Scientist: The target is phosphohistidine phosphatase from a Gammaproteobacteria bacterium.

Target sequence: MKILYLLRHAKSSWNDAQLEDKDRPLNDRGVSDIPIMAARLRKNSSIEGIISSTALRACTTAKLIAEGIGFPVESVNLDPTIYLSGPLKLLEIVRNLDDRLEKVMLVCHNPTITEFANCLSGANIDNVPTCGLVKIKLDTNSWGHAEFGKGTLLDFDYPKKEP

Starting binder: MSPKENLIDFIEDLGYLEVVLAHLIRELKEAVEEGKVIDAKNIAKSYDKIYEEYLELEAVIIEKYKALQ

Here is the predicted structure of the unmutated complex.
Amino acid sequence: MKILYLLRHAKSSWNDAQLEDKDRPLNDRGVSDIPIMAARLRKNSSIEGIISSTALRACTTAKLIAEGIGFPVESVNLDPTIYLSGPLKLLEIVRNLDDRLEKVMLVCHNPTITEFANCLSGANIDNVPTCGLVKIKLDTNSWGHAEFGKGTLLDFDYPKKEP
Amino acid sequence: MSPKENLIDFIEDLGYLEVVLAHLIRELKEAVEEGKVIDAKNIAKSYDKIYEEYLELEAVIIEKYKALQ
């Protein structure tokens, strides 16, 4: 059983025009959204791996999620190839995941995360908002056999979603 | 999320796509300078796809801004 969690980084700040895009930090709303999503993950999941974009907003989100769900922060993997990438790169990353892991989270960017979620699961998600979470079960027992169209959308959640 | 907050989120997404497009232009220049013809063709296809996404998102942003007036 392979379950993929796709998390869009939390909301970032545009307050400092001198920063390169990669270095933009989270804003206050982004920081406040993370505990909400961590609590929902902690209640319903046992994440075994976290891989994140190296963009500051993404890796900060990943580390704060890890803290909130009891995942060792030092075990969060940073993959620079996620930043500025498209859906095919994300599929490649999924295909190279360790098969000993069953539940893995990727922390990444829009619009790629929305497109990848839909390509993988056949869903019609309009937009994954900041700090939005997509949970997909793969139709395979090996990450290496992941294919577009060979997954099932299990859940789509985000901070403002009503219970 | 308010209509204004949604619009700001889309504007932020557009800003990220500008960074992606700028990155692809740098990669294309390097591929051409190094004579990597196949890489250059693939990078140009990626650019075209992202540029179409940029234009679509820009149109959505303009429509939503007009609805706020």

Colleague: All structures and binding outcomes here are computed predictions, untested by experiment.

Scientist: What does E to R at binder position 5 do?

Colleague: E5 only grazes the target's R29, yet the variant is predicted to bind far worse. It has no reliable pose, but arginine may be repelled by R29. The starting binder remains the template, our best design so far.

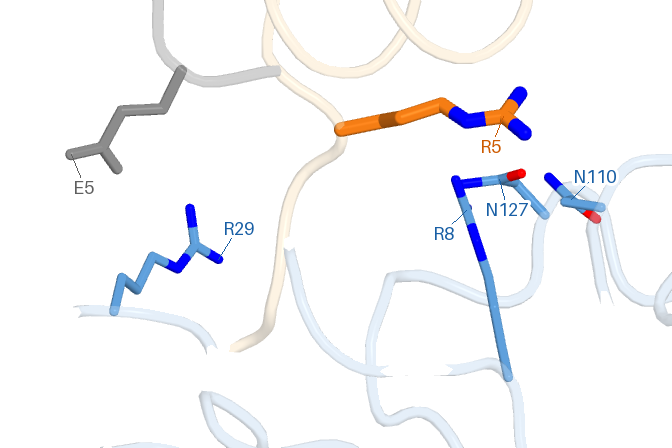
E to R at position 5, overlaid on the template's pose, with the old side chain gray, the new one orange and target residues, including R8 and R29, blue. Throughout, dashed lines are the polar contacts of just the one model drawn; the description keeps to bonds found in a majority of the models.

Scientist: What about E to Q at position 5, E to T at 12 and V to E at 19?

Colleague: E5 brushes target R29, E12 salt-bridges target K11 and both hydrogen-bonds and packs with W14, and V19 rests against target D21 and L84. Predicted binding is far worse. No dependable pose emerges. Losing E12's contacts or placing an acid beside D21 could hurt, but the effects can't be separated.

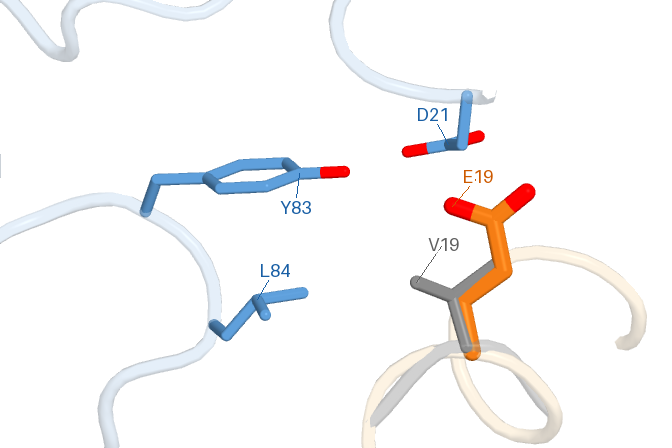
V to E at position 19, overlaid on the template's pose, with target D21, Y83 and L84.

Scientist: And V to I at position 20, H to L at 23 and E to N at 53?

Colleague: V20 and H23 lean on target L84, while E53 sits near the like-charged target E115. This variant is predicted to bind much worse. Its placement is uncertain. Packing around L84 may suffer, though no single substitution can be blamed.

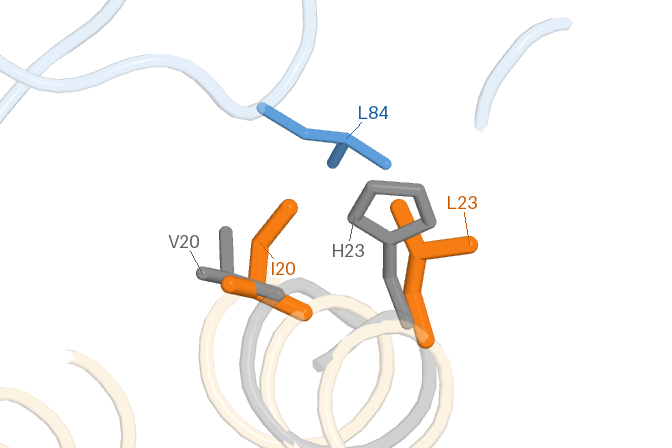
V to I at position 20 and H to L at 23, overlaid on the template's pose beside target L84.

Scientist: How does L to A at position 17 fare?

Colleague: L17 lies against target P111. With alanine, the design is predicted to bind worse. The pose is unresolved, but a methyl group is probably too short to cover the proline ring.

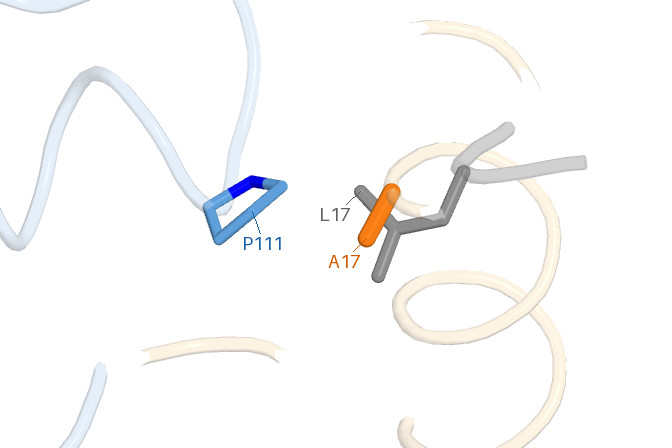
L to A at position 17, beside target P111.

Scientist: V to R at position 19?

Colleague: V19 touches target D21 and L84. Modelled binding gets worse, with no trustworthy pose. Although arginine could pair with D21, a compact nonpolar side chain may suit L84 better.

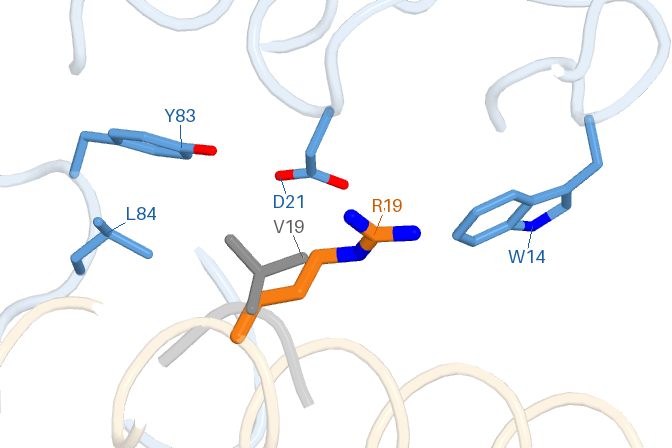
V to R at position 19, with target W14, D21, Y83 and L84.

Scientist: What happens with D to W at position 13?

Colleague: D13 forms a salt bridge with target R8 and a hydrogen bond with N110. The variant is predicted to bind far worse and can't be placed reliably. Losing the charge and adding bulk likely both hurt.

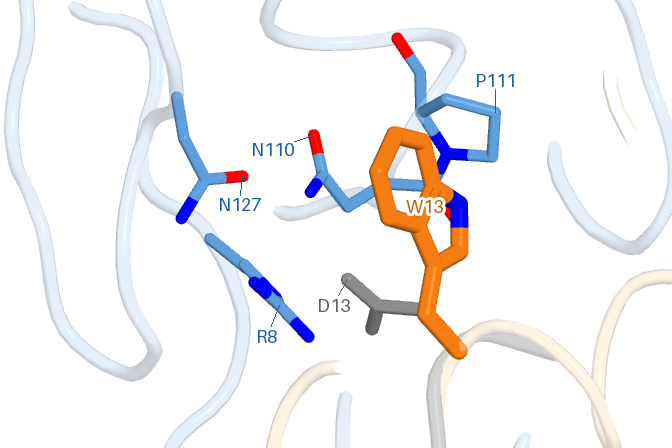
D to W at position 13, overlaid on the template's pose near target R8 and N110.

Scientist: And Y to H at position 16?

Colleague: Y16 nestles against target Y83, L84 and H109 and hydrogen-bonds to the L84 backbone. Expected binding is much worse. No clear pose results, but histidine's smaller, more polar ring presumably fills this site poorly.

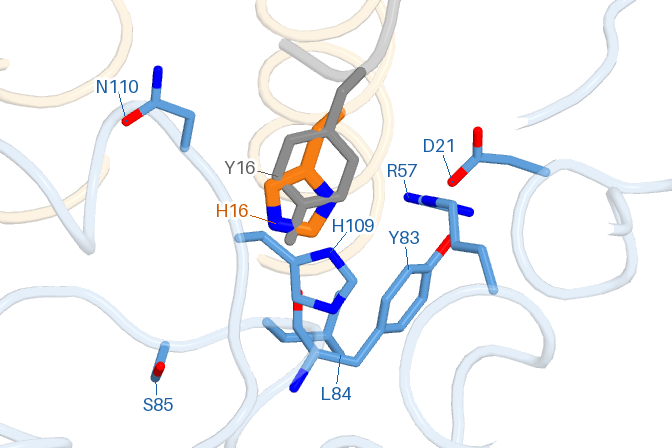
Y to H at position 16, among target Y83, L84 and H109.

Scientist: What about S to E at position 46?

Colleague: S46, on the binder's second helix, has no lasting target contact. This variant is predicted to bind better and becomes the template. E46 just reaches target G86. Meanwhile, binder D13 gains packing against N110, and binder E12 trades its K11 salt bridge for a hydrogen bond to target S12. Longer reach may help, but these contacts don't clearly explain the gain.

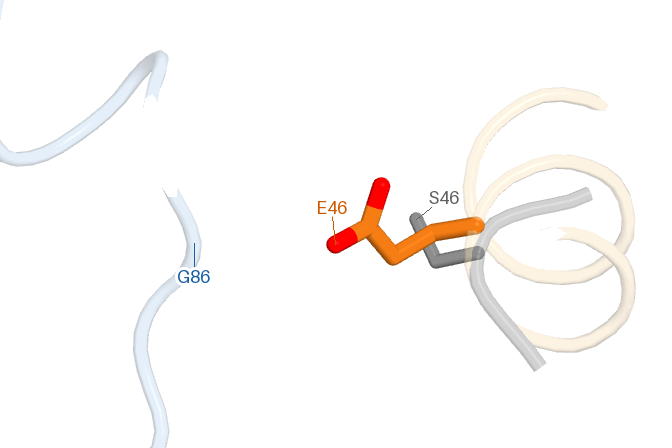
S to E at position 46, beside target G86.

Scientist: E to F at position 12?

Colleague: In this template, E12 hydrogen-bonds to target S12, lies against W14 and salt-bridges R24. Phenylalanine makes predicted binding far worse. The pose is uncertain, but a ring probably can't compensate for those polar links.

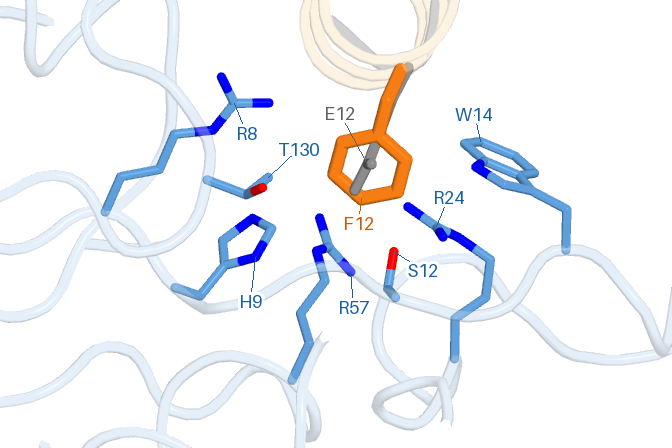
E to F at position 12, overlaid on the template's pose near target S12, W14 and R24.

Scientist: How about E to M at position 53?

Colleague: E53 holds its negative charge close to target E115. The variant is predicted to bind far better, so it is the new template. M53 packs against target P87, P111 and E115, plausibly replacing repulsion with nonpolar contact. Elsewhere, binder D9 gains a salt bridge to R8, E12 returns from S12 to K11, and E46 settles against G86. Binder E5 loses a salt bridge to R29, and V19 leaves D21.

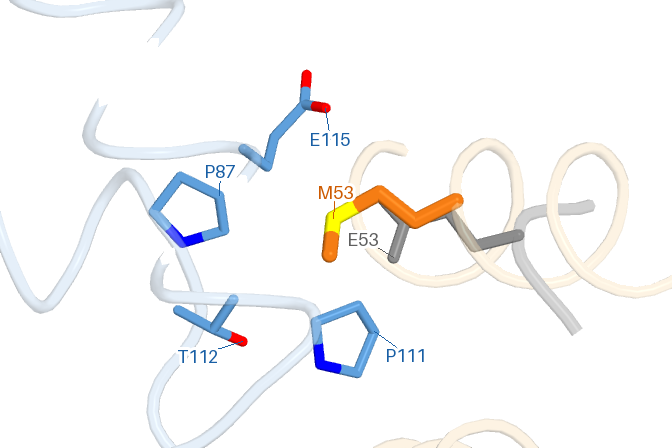
E to M at position 53, with target P87, P111 and E115.

Scientist: Suppose we combine Y to F at position 16, L to K at 17 and K to E at 36?

Colleague: Y16 contacts target Y83, L84 and H109, L17 covers target P111, and K36, in a binder loop, makes no steady contact. The combination is predicted to bind far worse. It lacks a reliable pose. A charged lysine against P111 is a plausible cause, though this variant doesn't isolate it.

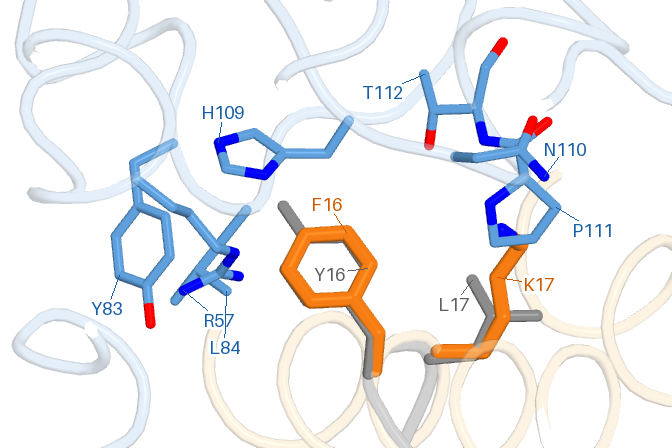
Y to F at position 16 and L to K at 17, overlaid on the template's pose near target Y83, L84, H109 and P111.

Scientist: D to Y at position 13?

Colleague: D13 pairs with target R8, hydrogen-bonds to N110 and packs against N110 and P111. Predicted binding is much worse, and the placement is unclear. As with tryptophan, a bulky neutral ring seems a poor substitute for a small acid.

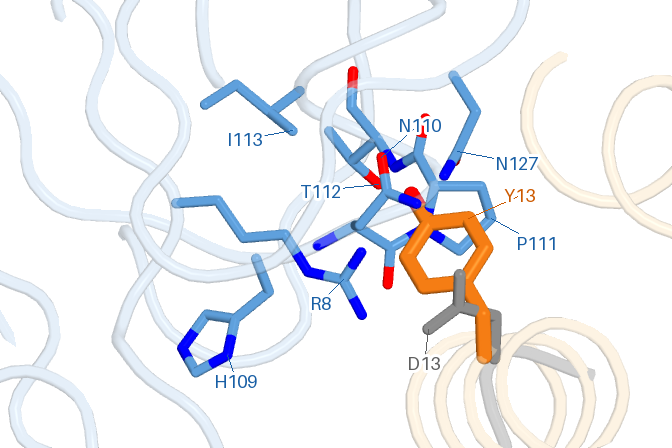
D to Y at position 13, overlaid on the template's pose near target R8, N110 and P111.

Scientist: What does M to N at position 53 do?

Colleague: M53 covers target P87, P111 and E115. The asparagine variant is predicted to bind far worse. N53 hydrogen-bonds to E115 but loses the packing, and binder E46 loses contacts with target G86 and L88. This suggests that methionine contributes nonpolar surface beyond simply removing a charge.

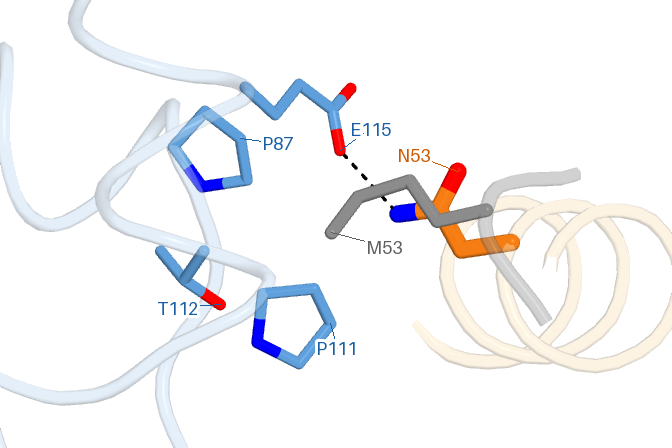
M to N at position 53, with target P87, P111 and E115.

Scientist: And F to L at position 10?

Colleague: F10 rests on target N127. Predicted binding is about the same, and the template keeps phenylalanine. L10 only skims N127, so close packing there appears to matter little.

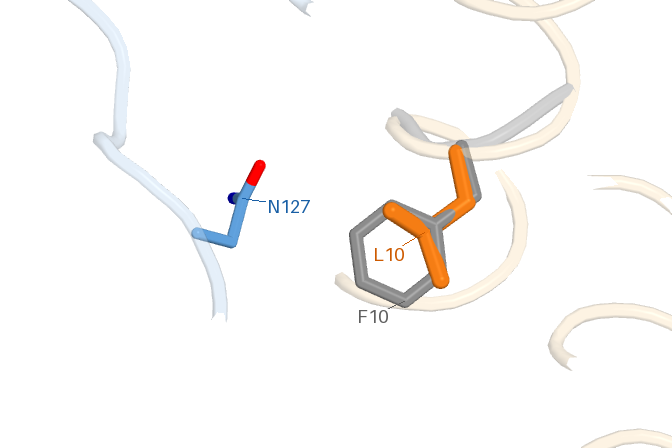
F to L at position 10, beside target N127.

Scientist: How does D to E at position 13 fare?

Colleague: D13 engages target R8, N110 and P111. With glutamate, the design is predicted to bind worse. E13 keeps the salt bridge and hydrogen bond but loses P111. Binder Y16 shifts its hydrogen bond from the backbone of target L84 to that of Y83, and binder V19 leaves L84. The extra methylene may nudge the helix out of place.

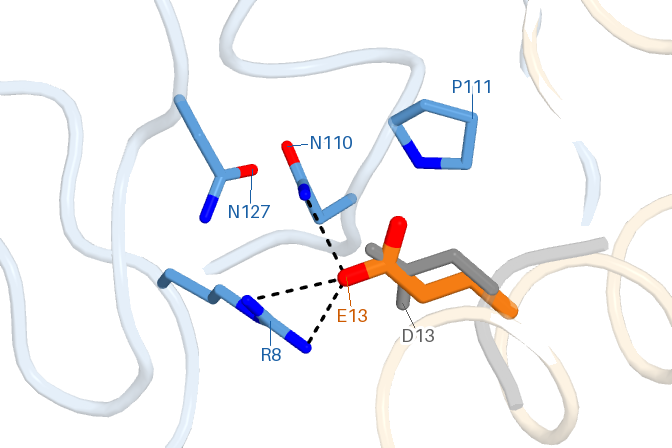
D to E at position 13, with target R8, N110 and P111.

Scientist: E to S at position 46?

Colleague: E46 now packs against target G86 and L88 and hydrogen-bonds to the backbone of L88 and K89. Returning to serine makes modelled binding worse. S46 holds no steady contact, and binder I50 loses its packing against G86. Serine is probably too short to reach that backbone.

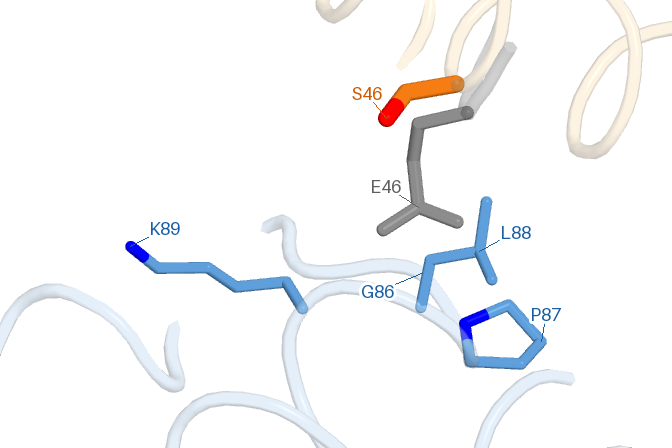
E to S at position 46, with target G86, L88 and K89.

Scientist: What about M to Q at position 1, Y to F at 16 and I to V at 50?

Colleague: M1 grazes target K160, and I50 lies against target G86. Y16 packs with target Y83, L84 and H109 and bonds to the L84 backbone. The variant is predicted to bind better, and all three substitutions enter the template. Q1 brushes target R29, V50 lightly touches target G86 and P87, and F16 keeps the ring contacts without the hydrogen bond. Binder D9 loses its R8 salt bridge, and D13 its packing against N110. The hydroxyl seems dispensable, but the contacts don't explain the gain, and no single substitution earns the credit.

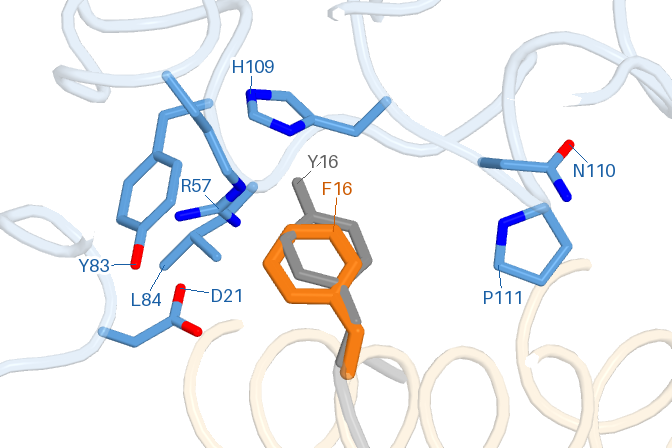
Y to F at position 16, among target Y83, L84 and H109.

Scientist: And E to W at position 12?

Colleague: E12 salt-bridges target K11 and both hydrogen-bonds and packs with W14. Expected binding is far worse, without a dependable pose. As with phenylalanine, aromatic bulk apparently can't replace the acid's polar contacts, so E12 stays.

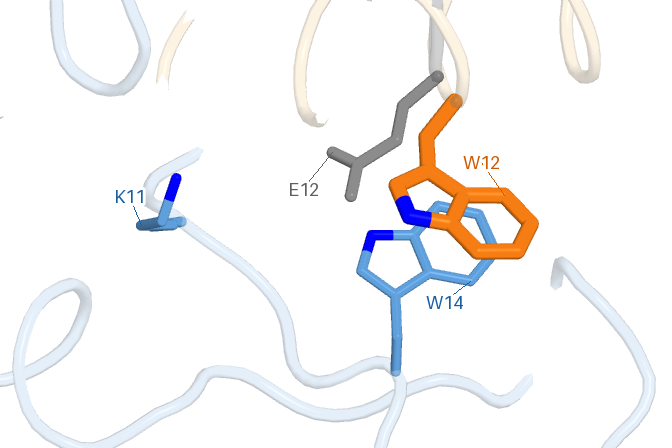
E to W at position 12, with target K11 and W14.

Scientist: Which design comes out best overall?

Colleague: The one carrying Q1, F16, E46, V50 and M53, which is predicted to bind far better than the start, with a confidently modelled interface.

Its sequence: QSPKENLIDFIEDLGFLEVVLAHLIRELKEAVEEGKVIDAKNIAKEYDKVYEMYLELEAVIIEKYKALQ

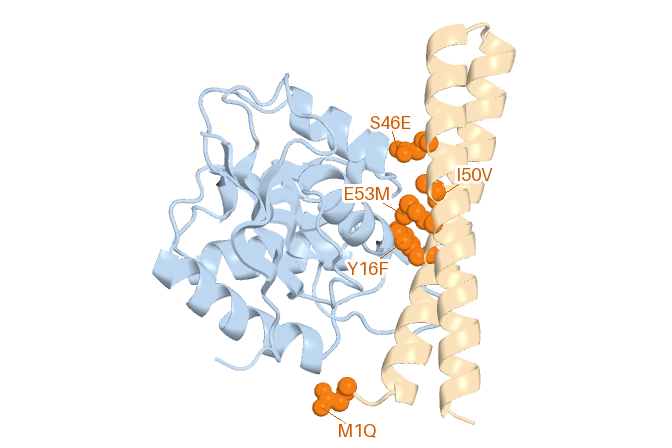
The whole final complex, with the target pale blue, the binder pale orange and side chains that differ from the start as orange spheres.

Scientist: So what does this target want from a binder?

Colleague: On the binder's first helix, the predictions favor acids facing the target's basic residues: D9 and E12 toward K11, and a short aspartate at 13 toward R8 and N110. They also favor phenylalanine or tyrosine at 16 against target Y83, L84 and H109, and leucine at 17 over target P111. Binder V19, V20 and H23 complete the packing around L84.

On the second helix, they favor glutamate at 46, reaching the target backbone around L88, and nonpolar methionine at 53, against target P87 and P111. They disfavor aromatic rings at 12 or 13, arginine at 5 or 19, histidine at 16, short side chains at 17 or 46, and glutamate or asparagine at 53.